Nanobody edits against a DUF2442 domain-containing protein

The target is a DUF2442 domain-containing protein from a Pseudomonadota bacterium.

Target sequence: MKLRIHHQELRFRLSAKDLDLLSSQKEIKEELKFSPTTKWTYSLKLSQSADQTGPELKATLPRIEMLLPEVQFQNWLQGPEIEWSYSQPEPELNILIEKDLK

Starting nanobody, numbered sequentially along the chain: QVQLVESGGGLVQPGGSLRLSCAASGIDISYAQLGWYRQAPGKQRELVARSLSDTLIFYADSVKGRFTISRDNDKSTVYLQMNSLKPEDTAVYYCNITYRRDWDSPSLDSWGQGTQVTVSS

Every structure and outcome here comes from computational prediction, with nothing measured at the bench.

Trial 1. The binder receives Asp28→Tyr in CDR1, Thr55→Arg in CDR2 and Arg100→Asp in CDR3. Asp28 has no consistent partner, Thr55 hydrogen-bonds to target Asp20, and Arg100 forms salt bridges with target Glu83 and Glu98, close to the like-charged Arg11 and Arg13. The result is a large predicted loss, so the starting design remains the current lead. The variant cannot be placed reliably. An acid facing glutamates is a plausible cause, though the other edits may contribute.

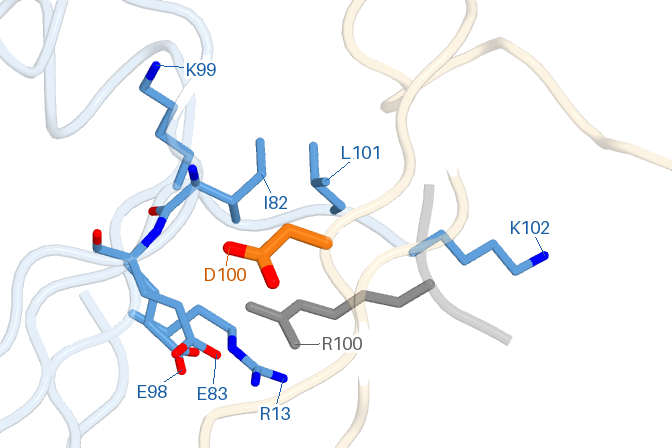
Arg100→Asp, overlaid on the earlier design's pose, with the old side chain gray, the new one orange and target residues including Arg13, Glu83 and Glu98 blue. The close-ups each come from a single predicted structure, whose polar contacts are dashed; a bond that most other predictions lack is treated as absent in the text.

Trial 2. Trp103→Asn and Asp104→Gln alter CDR3. Trp103 rests against target Arg4 and Arg13, with a backbone hydrogen bond to the latter, while Asp104 pairs with Arg4. Predicted binding is essentially unchanged, and neither edit is kept. Asn103 hydrogen-bonds to Arg13, and Gln104 finds no lasting partner. Both the large ring and the salt bridge appear dispensable here.

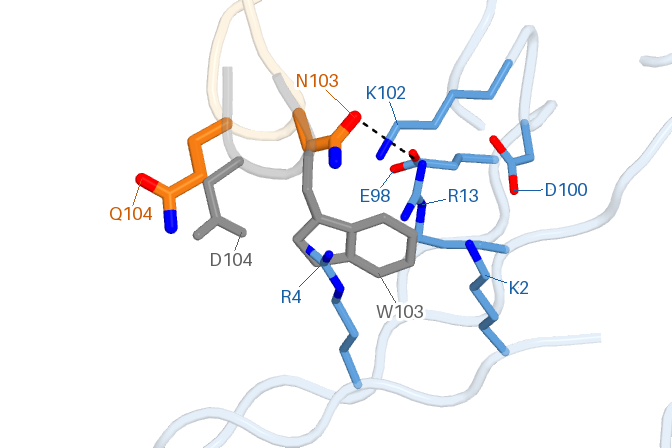
Trp103→Asn and Asp104→Gln near target Arg4, Arg13 and Glu98.

Trial 3. Tyr31→Thr replaces a CDR1 ring touching target Lys102, and Ser107→Ala trims a CDR3 residue touching target Ile82. The modelled interface holds level, and the current lead stays. Thr31 contacts Leu101 and Lys102 and hydrogen-bonds to the Leu101 backbone, while Ala107 still meets Ile82. Neither contact seems to require its original side chain.

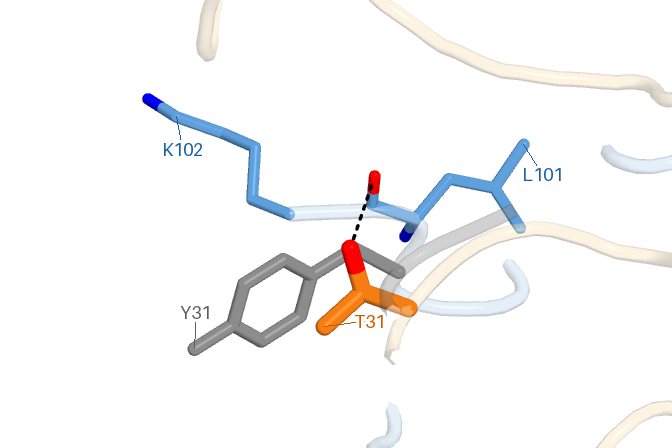
Tyr31→Thr beside target Leu101 and Lys102.

Trial 4. The edits are Arg50→His in CDR2 and Tyr99→Trp in CDR3. Arg50 hydrogen-bonds to the backbone of target Gln78 and lies against Gly79 and Pro80; Tyr99 only grazes target Leu101. The prediction hardly moves, and the pair is set aside. His50 hydrogen-bonds to the Gln78 and Gly79 backbone, and Trp99 remains peripheral. Histidine probably substitutes adequately because it also offers hydrogen bonding.

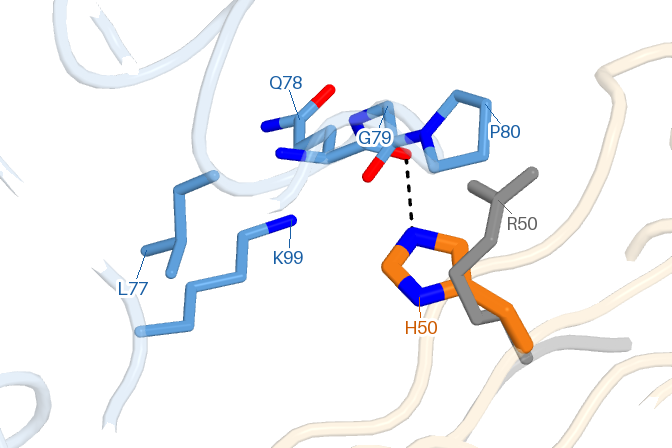
Arg50→His beside target Gln78, Gly79 and Pro80.

Trial 5. In CDR2, Ser53→Val changes a residue skimming target Ala16, and Phe58→Leu removes a ring resting on target Leu77 and Gln78. Together they are predicted to impair binding and are dropped. Both new residues keep the same partners, but binder Thr55 loses its hydrogen bond to Asp20 while other contacts appear. Leucine may cover this patch less fully than phenylalanine, although the contacts leave the cause unclear.

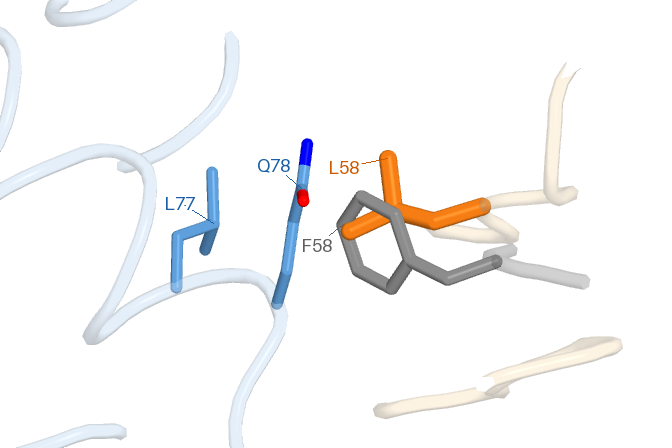
Phe58→Leu against target Leu77 and Gln78.

Trial 6. Leu56→Ala shortens a CDR2 side chain lying on the target's helical Ala16, Leu19 and Asp20, while Arg100→Ser removes the charge paired with Glu83 and Glu98. The modelled interface deteriorates sharply, and the current lead stands. No trustworthy pose emerges. Lost hydrophobic packing, lost salt bridges or both could be responsible.

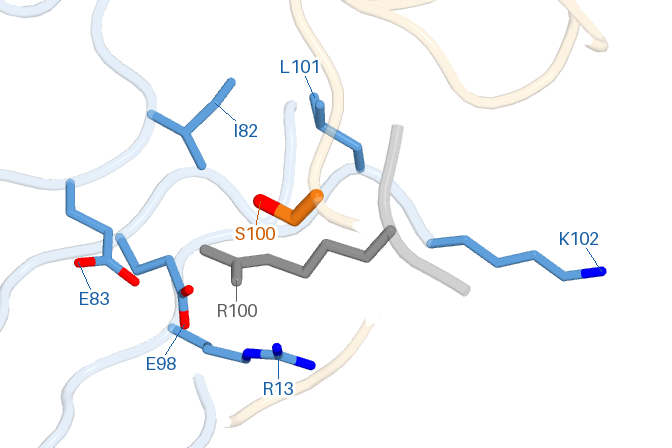
Arg100→Ser with target Arg13, Glu83 and Glu98.

Trial 7. Leu56→Phe enlarges the residue on that same helix, and Asp104→Glu lengthens the acid paired with target Arg4. A predicted loss follows, so neither is retained. Phe56 keeps the helix contacts and reaches Leu77, and Glu104 preserves the salt bridge. However, binder Thr55 and Trp103 lose their hydrogen bonds, and Gln33 changes partners. The larger residues may nudge the binder into a poorer fit.

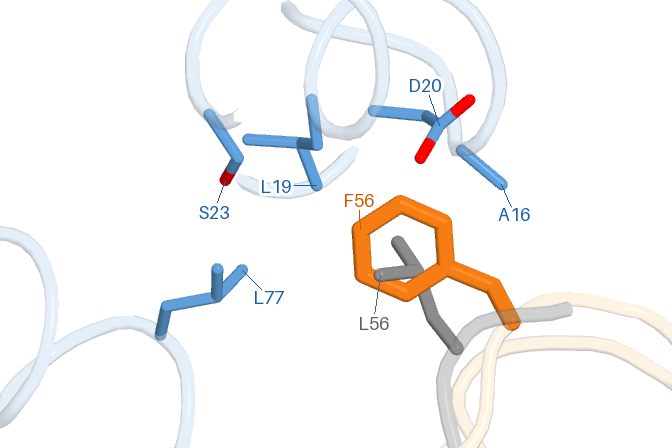
Leu56→Phe among target Ala16, Leu19, Asp20 and Leu77.

Trial 8. Phe58→Thr replaces the ring on target Leu77 and Gln78, and Ser107→Asp puts a charge where serine touches target Ile82. Binding is predicted to be greatly impaired, and the variant is discarded. Its position on the target is uncertain. Needing a ring at position 58 would fit trial 5, but placing an acid against isoleucine could also be costly.

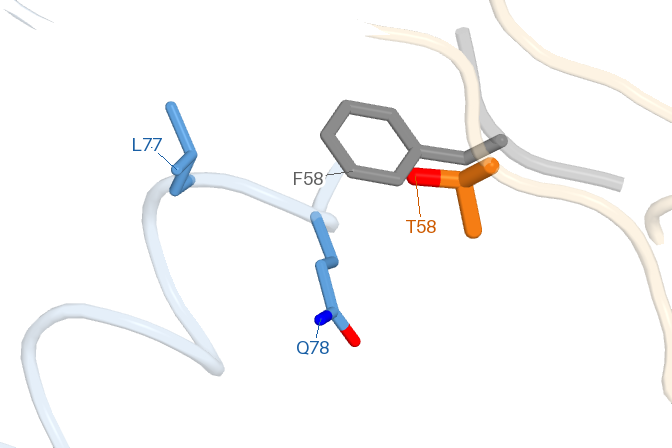
Phe58→Thr with target Leu77 and Gln78.

Trial 9. Arg100→Asn and Arg101→Trp neutralize neighboring CDR3 residues. Arg100 bridges to target Glu83 and Glu98, whereas Arg101 has no persistent contact. The predicted loss is large, leaving the current lead in place. Again, the variant has no dependable pose. Asp, Ser and Asn at position 100 all accompany this result, suggesting that positive charge matters there, although each comes with other edits.

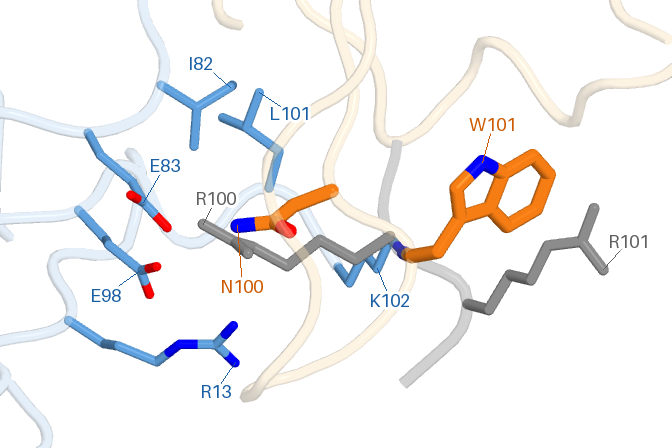
Arg100→Asn and Arg101→Trp with target Glu83, Glu98 and Lys102.

Trial 10. Thr98→Ile changes a CDR3 residue touching target Ile82, and Arg100→Lys changes the basic group facing Glu83 and Glu98. The modelled interface improves, and this variant becomes the current lead. Ile98 covers both Pro80 and Ile82. Lys100 keeps the Glu83 salt bridge, lies against Ile82 and Glu98, and remains near Arg11 but no longer crowds Arg13. Broader nonpolar contact and reduced repulsion are both plausible contributors.

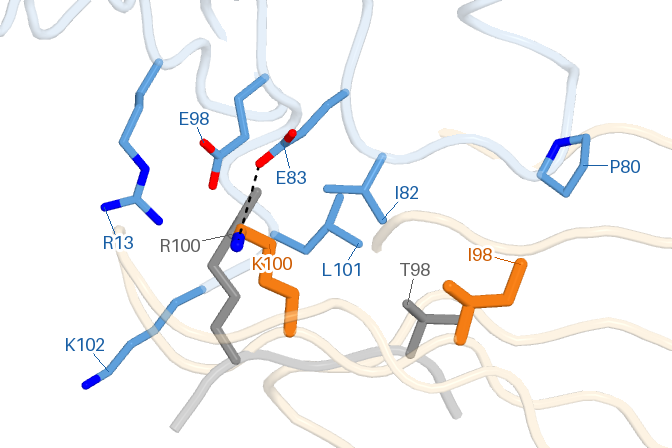
Arg100→Lys and Thr98→Ile near target Pro80, Ile82, Glu83 and Glu98.

Trial 11. Thr55→Tyr comes with the reversal Lys100→Arg. In the current lead, Thr55 only brushes target Asp20, while Lys100 pairs with Glu83 and touches Ile82 and Glu98. This combination is a predicted loss and is not kept. Tyr55 makes only marginal contact with Lys17 and Asp20. Arg100 regains the Glu98 salt bridge but approaches Arg13 and gives up the Ile82 packing, which may outweigh that attraction.

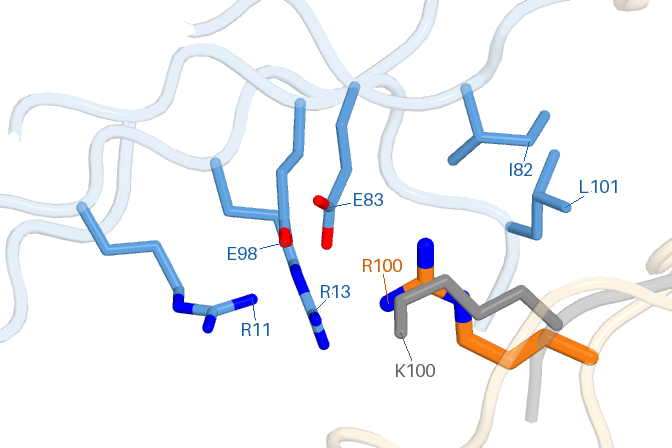
Lys100→Arg among target Arg11, Arg13, Glu83 and Glu98.

Trial 12. Lys100→Arg, at the salt bridge to target Glu83, now accompanies Tyr31→His. Tyr31 currently both touches and hydrogen-bonds to target Lys102. The modelled interface deteriorates, so the current lead is unchanged. His31 contacts Leu101 and Lys102 without that hydrogen bond, and Arg100 again sits near Arg11 and Arg13. Together with trial 11, this suggests a preference for lysine, without isolating it.

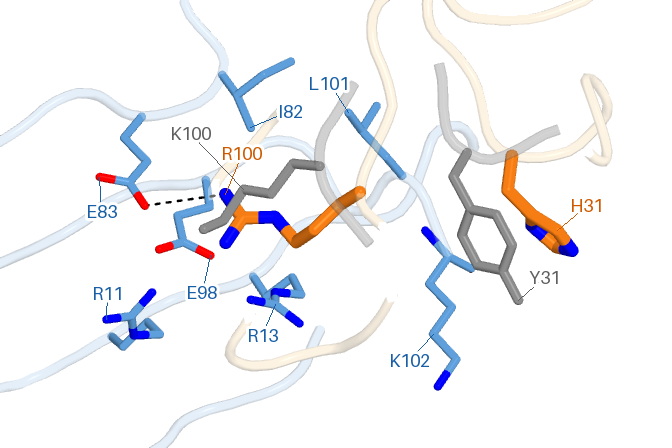
Lys100→Arg and Tyr31→His with target Arg11, Arg13, Glu83 and Lys102.

Trial 13. Leu52→Ile reshapes a CDR2 residue against target Lys99 and Leu101. Trp103→Ser removes a ring that now lies across target Lys2, Arg4, Arg11 and Arg13. The pair is predicted to improve binding, and both edits enter the current lead. Ile52 makes only glancing contacts, Ser103 hydrogen-bonds to target Glu98, and binder Arg50 adds a hydrogen bond to the Gly79 backbone. A small polar residue may suit this charged surface, but the edits' contributions cannot be separated.

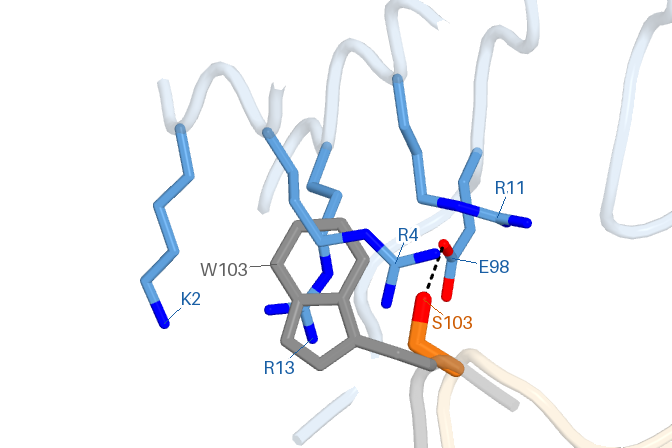
Trp103→Ser near target Arg4, Arg11, Arg13 and Glu98.

Trial 14. Tyr31→Phe removes the hydroxyl from the ring on target Lys102. Arg50→Gly removes a side chain that hydrogen-bonds to the backbone of target Gln78 and Gly79 and leans on Pro80. A large predicted loss rules out the pair. Phe31 still touches Lys102, but Gly50 has no stable contact, and binder Gln33 loses its hydrogen bond to Pro80. Losing hold of this target loop is the likelier cause, especially since histidine preserves that hold in trial 4.

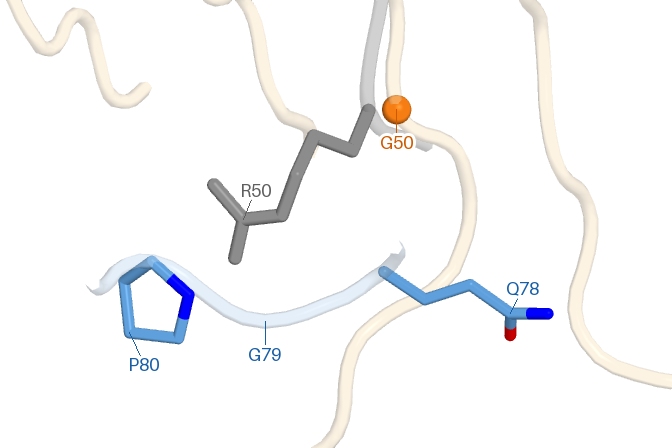
Arg50→Gly beside target Gln78, Gly79 and Pro80.

Trial 15. Ile52→Val shortens a residue lightly touching target Leu19, Leu77, Lys99 and Leu101, while Ser103→Asp replaces the hydrogen-bond partner of target Glu98. The predicted outcome is neutral, and the current lead continues. Val52 remains marginal, Asp103 forms salt bridges with Arg13 and Lys102, and binder Lys100 adds one with Glu98. The cost of stripping water from these charges may offset their attraction.

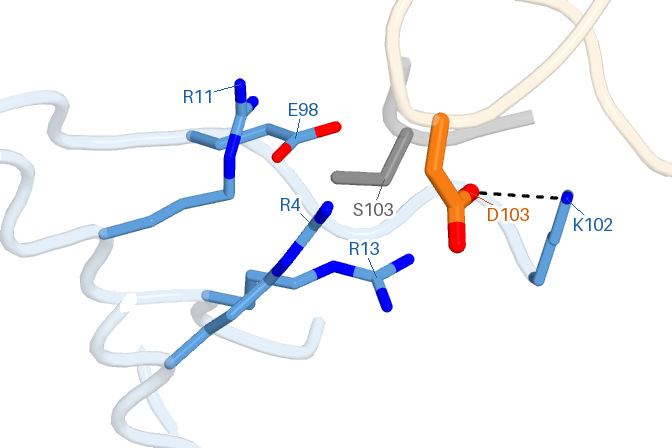
Ser103→Asp among target Arg13, Glu98 and Lys102.

Trial 16. Gln33→Leu in CDR1 is paired with Ile98→Thr. Gln33 hydrogen-bonds to target Lys99 and the Gly79 and Pro80 backbone, and Ile98 sits on Pro80 and Ile82. Predicted binding stays about the same, so neither edit carries forward. Leu33 rests on Pro80, while Thr98 hydrogen-bonds to its backbone and still touches Ile82. The positions seem to trade polar and nonpolar roles, perhaps compensating for each other.

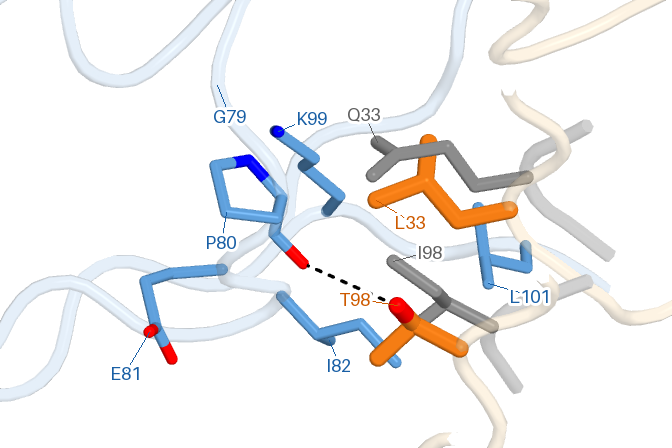
Gln33→Leu and Ile98→Thr near target Gly79, Pro80, Ile82 and Lys99.

Trial 17. The edits are Tyr31→Ile, Gln33→Met and Tyr99→Ile. Tyr31 touches target Lys102, Gln33 hydrogen-bonds to target Gly79, Pro80 and Lys99, and binder Tyr99 has no regular partner. They bring a predicted gain, and all join the current lead. Ile31 keeps the Lys102 contact, Met33 lies across Pro80, Lys99 and Leu101, and Ile99 remains unengaged. Methionine's flexible chain may fit this surface well, reaching residues that Leu33 does not, although the gain belongs to the edits jointly.

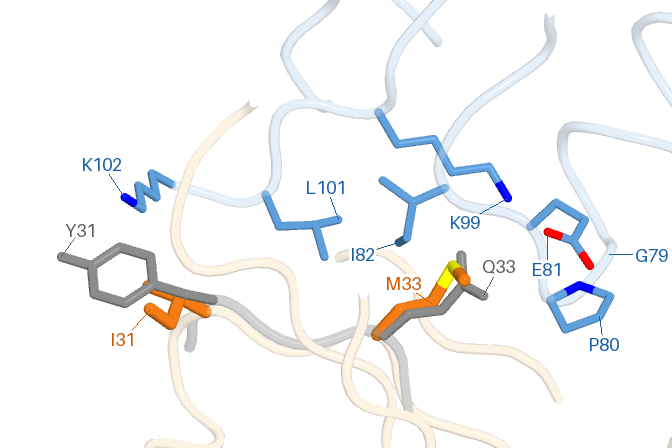
Gln33→Met and Tyr31→Ile with target Pro80, Lys99, Leu101 and Lys102.

The design from trial 17 is the best overall, with a confidently modelled interface and a large predicted gain over the start. It carries Tyr31→Ile, Gln33→Met, Leu52→Ile, Thr98→Ile, Tyr99→Ile, Arg100→Lys and Trp103→Ser.

Final sequence: QVQLVESGGGLVQPGGSLRLSCAASGIDISIAMLGWYRQAPGKQRELVARSISDTLIFYADSVKGRFTISRDNDKSTVYLQMNSLKPEDTAVYYCNIIIKRDSDSPSLDSWGQGTQVTVSS

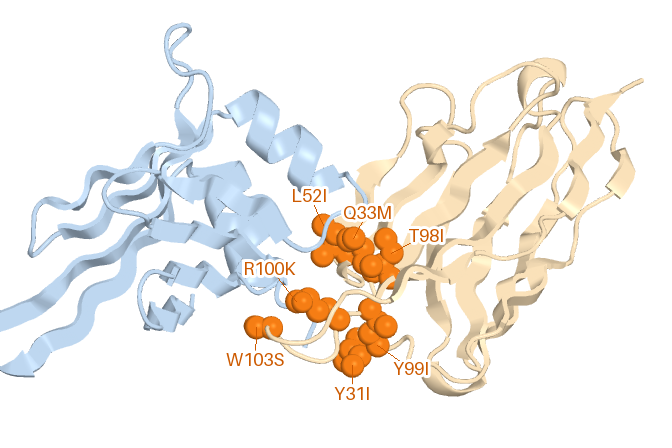
The whole final complex, with the target pale blue, the binder pale orange and side chains that differ from the start as orange spheres.

The predictions favor a positive charge at binder position 100, preferably lysine, which pairs with target Glu83 without crowding Arg13. They also favor a hydrogen-bonding side chain at position 50, arginine or histidine, that reaches the backbone around target Gln78. Nonpolar packing accompanies these polar contacts: Met33 and Ile98 on the target loops around Pro80, Ile82 and Leu101, Ile52 against Leu77 and Lys99, Phe58 on Leu77 and Gln78, and Leu56 on Ala16 and Leu19. Position 31 accepts varied side chains against target Lys102, and a small polar residue suffices at 103.

The changes to avoid, on these predictions, are a neutral or acidic residue at 100, glycine at 50, a smaller nonaromatic residue at 58, and alanine or phenylalanine at 56, though each warning is inferred from combined edits. Extra salt bridges at the CDR3 tip bring no clear predicted gain, so the priority is to keep the pairing with target Glu83 and a close fit from Leu77 to Ile82.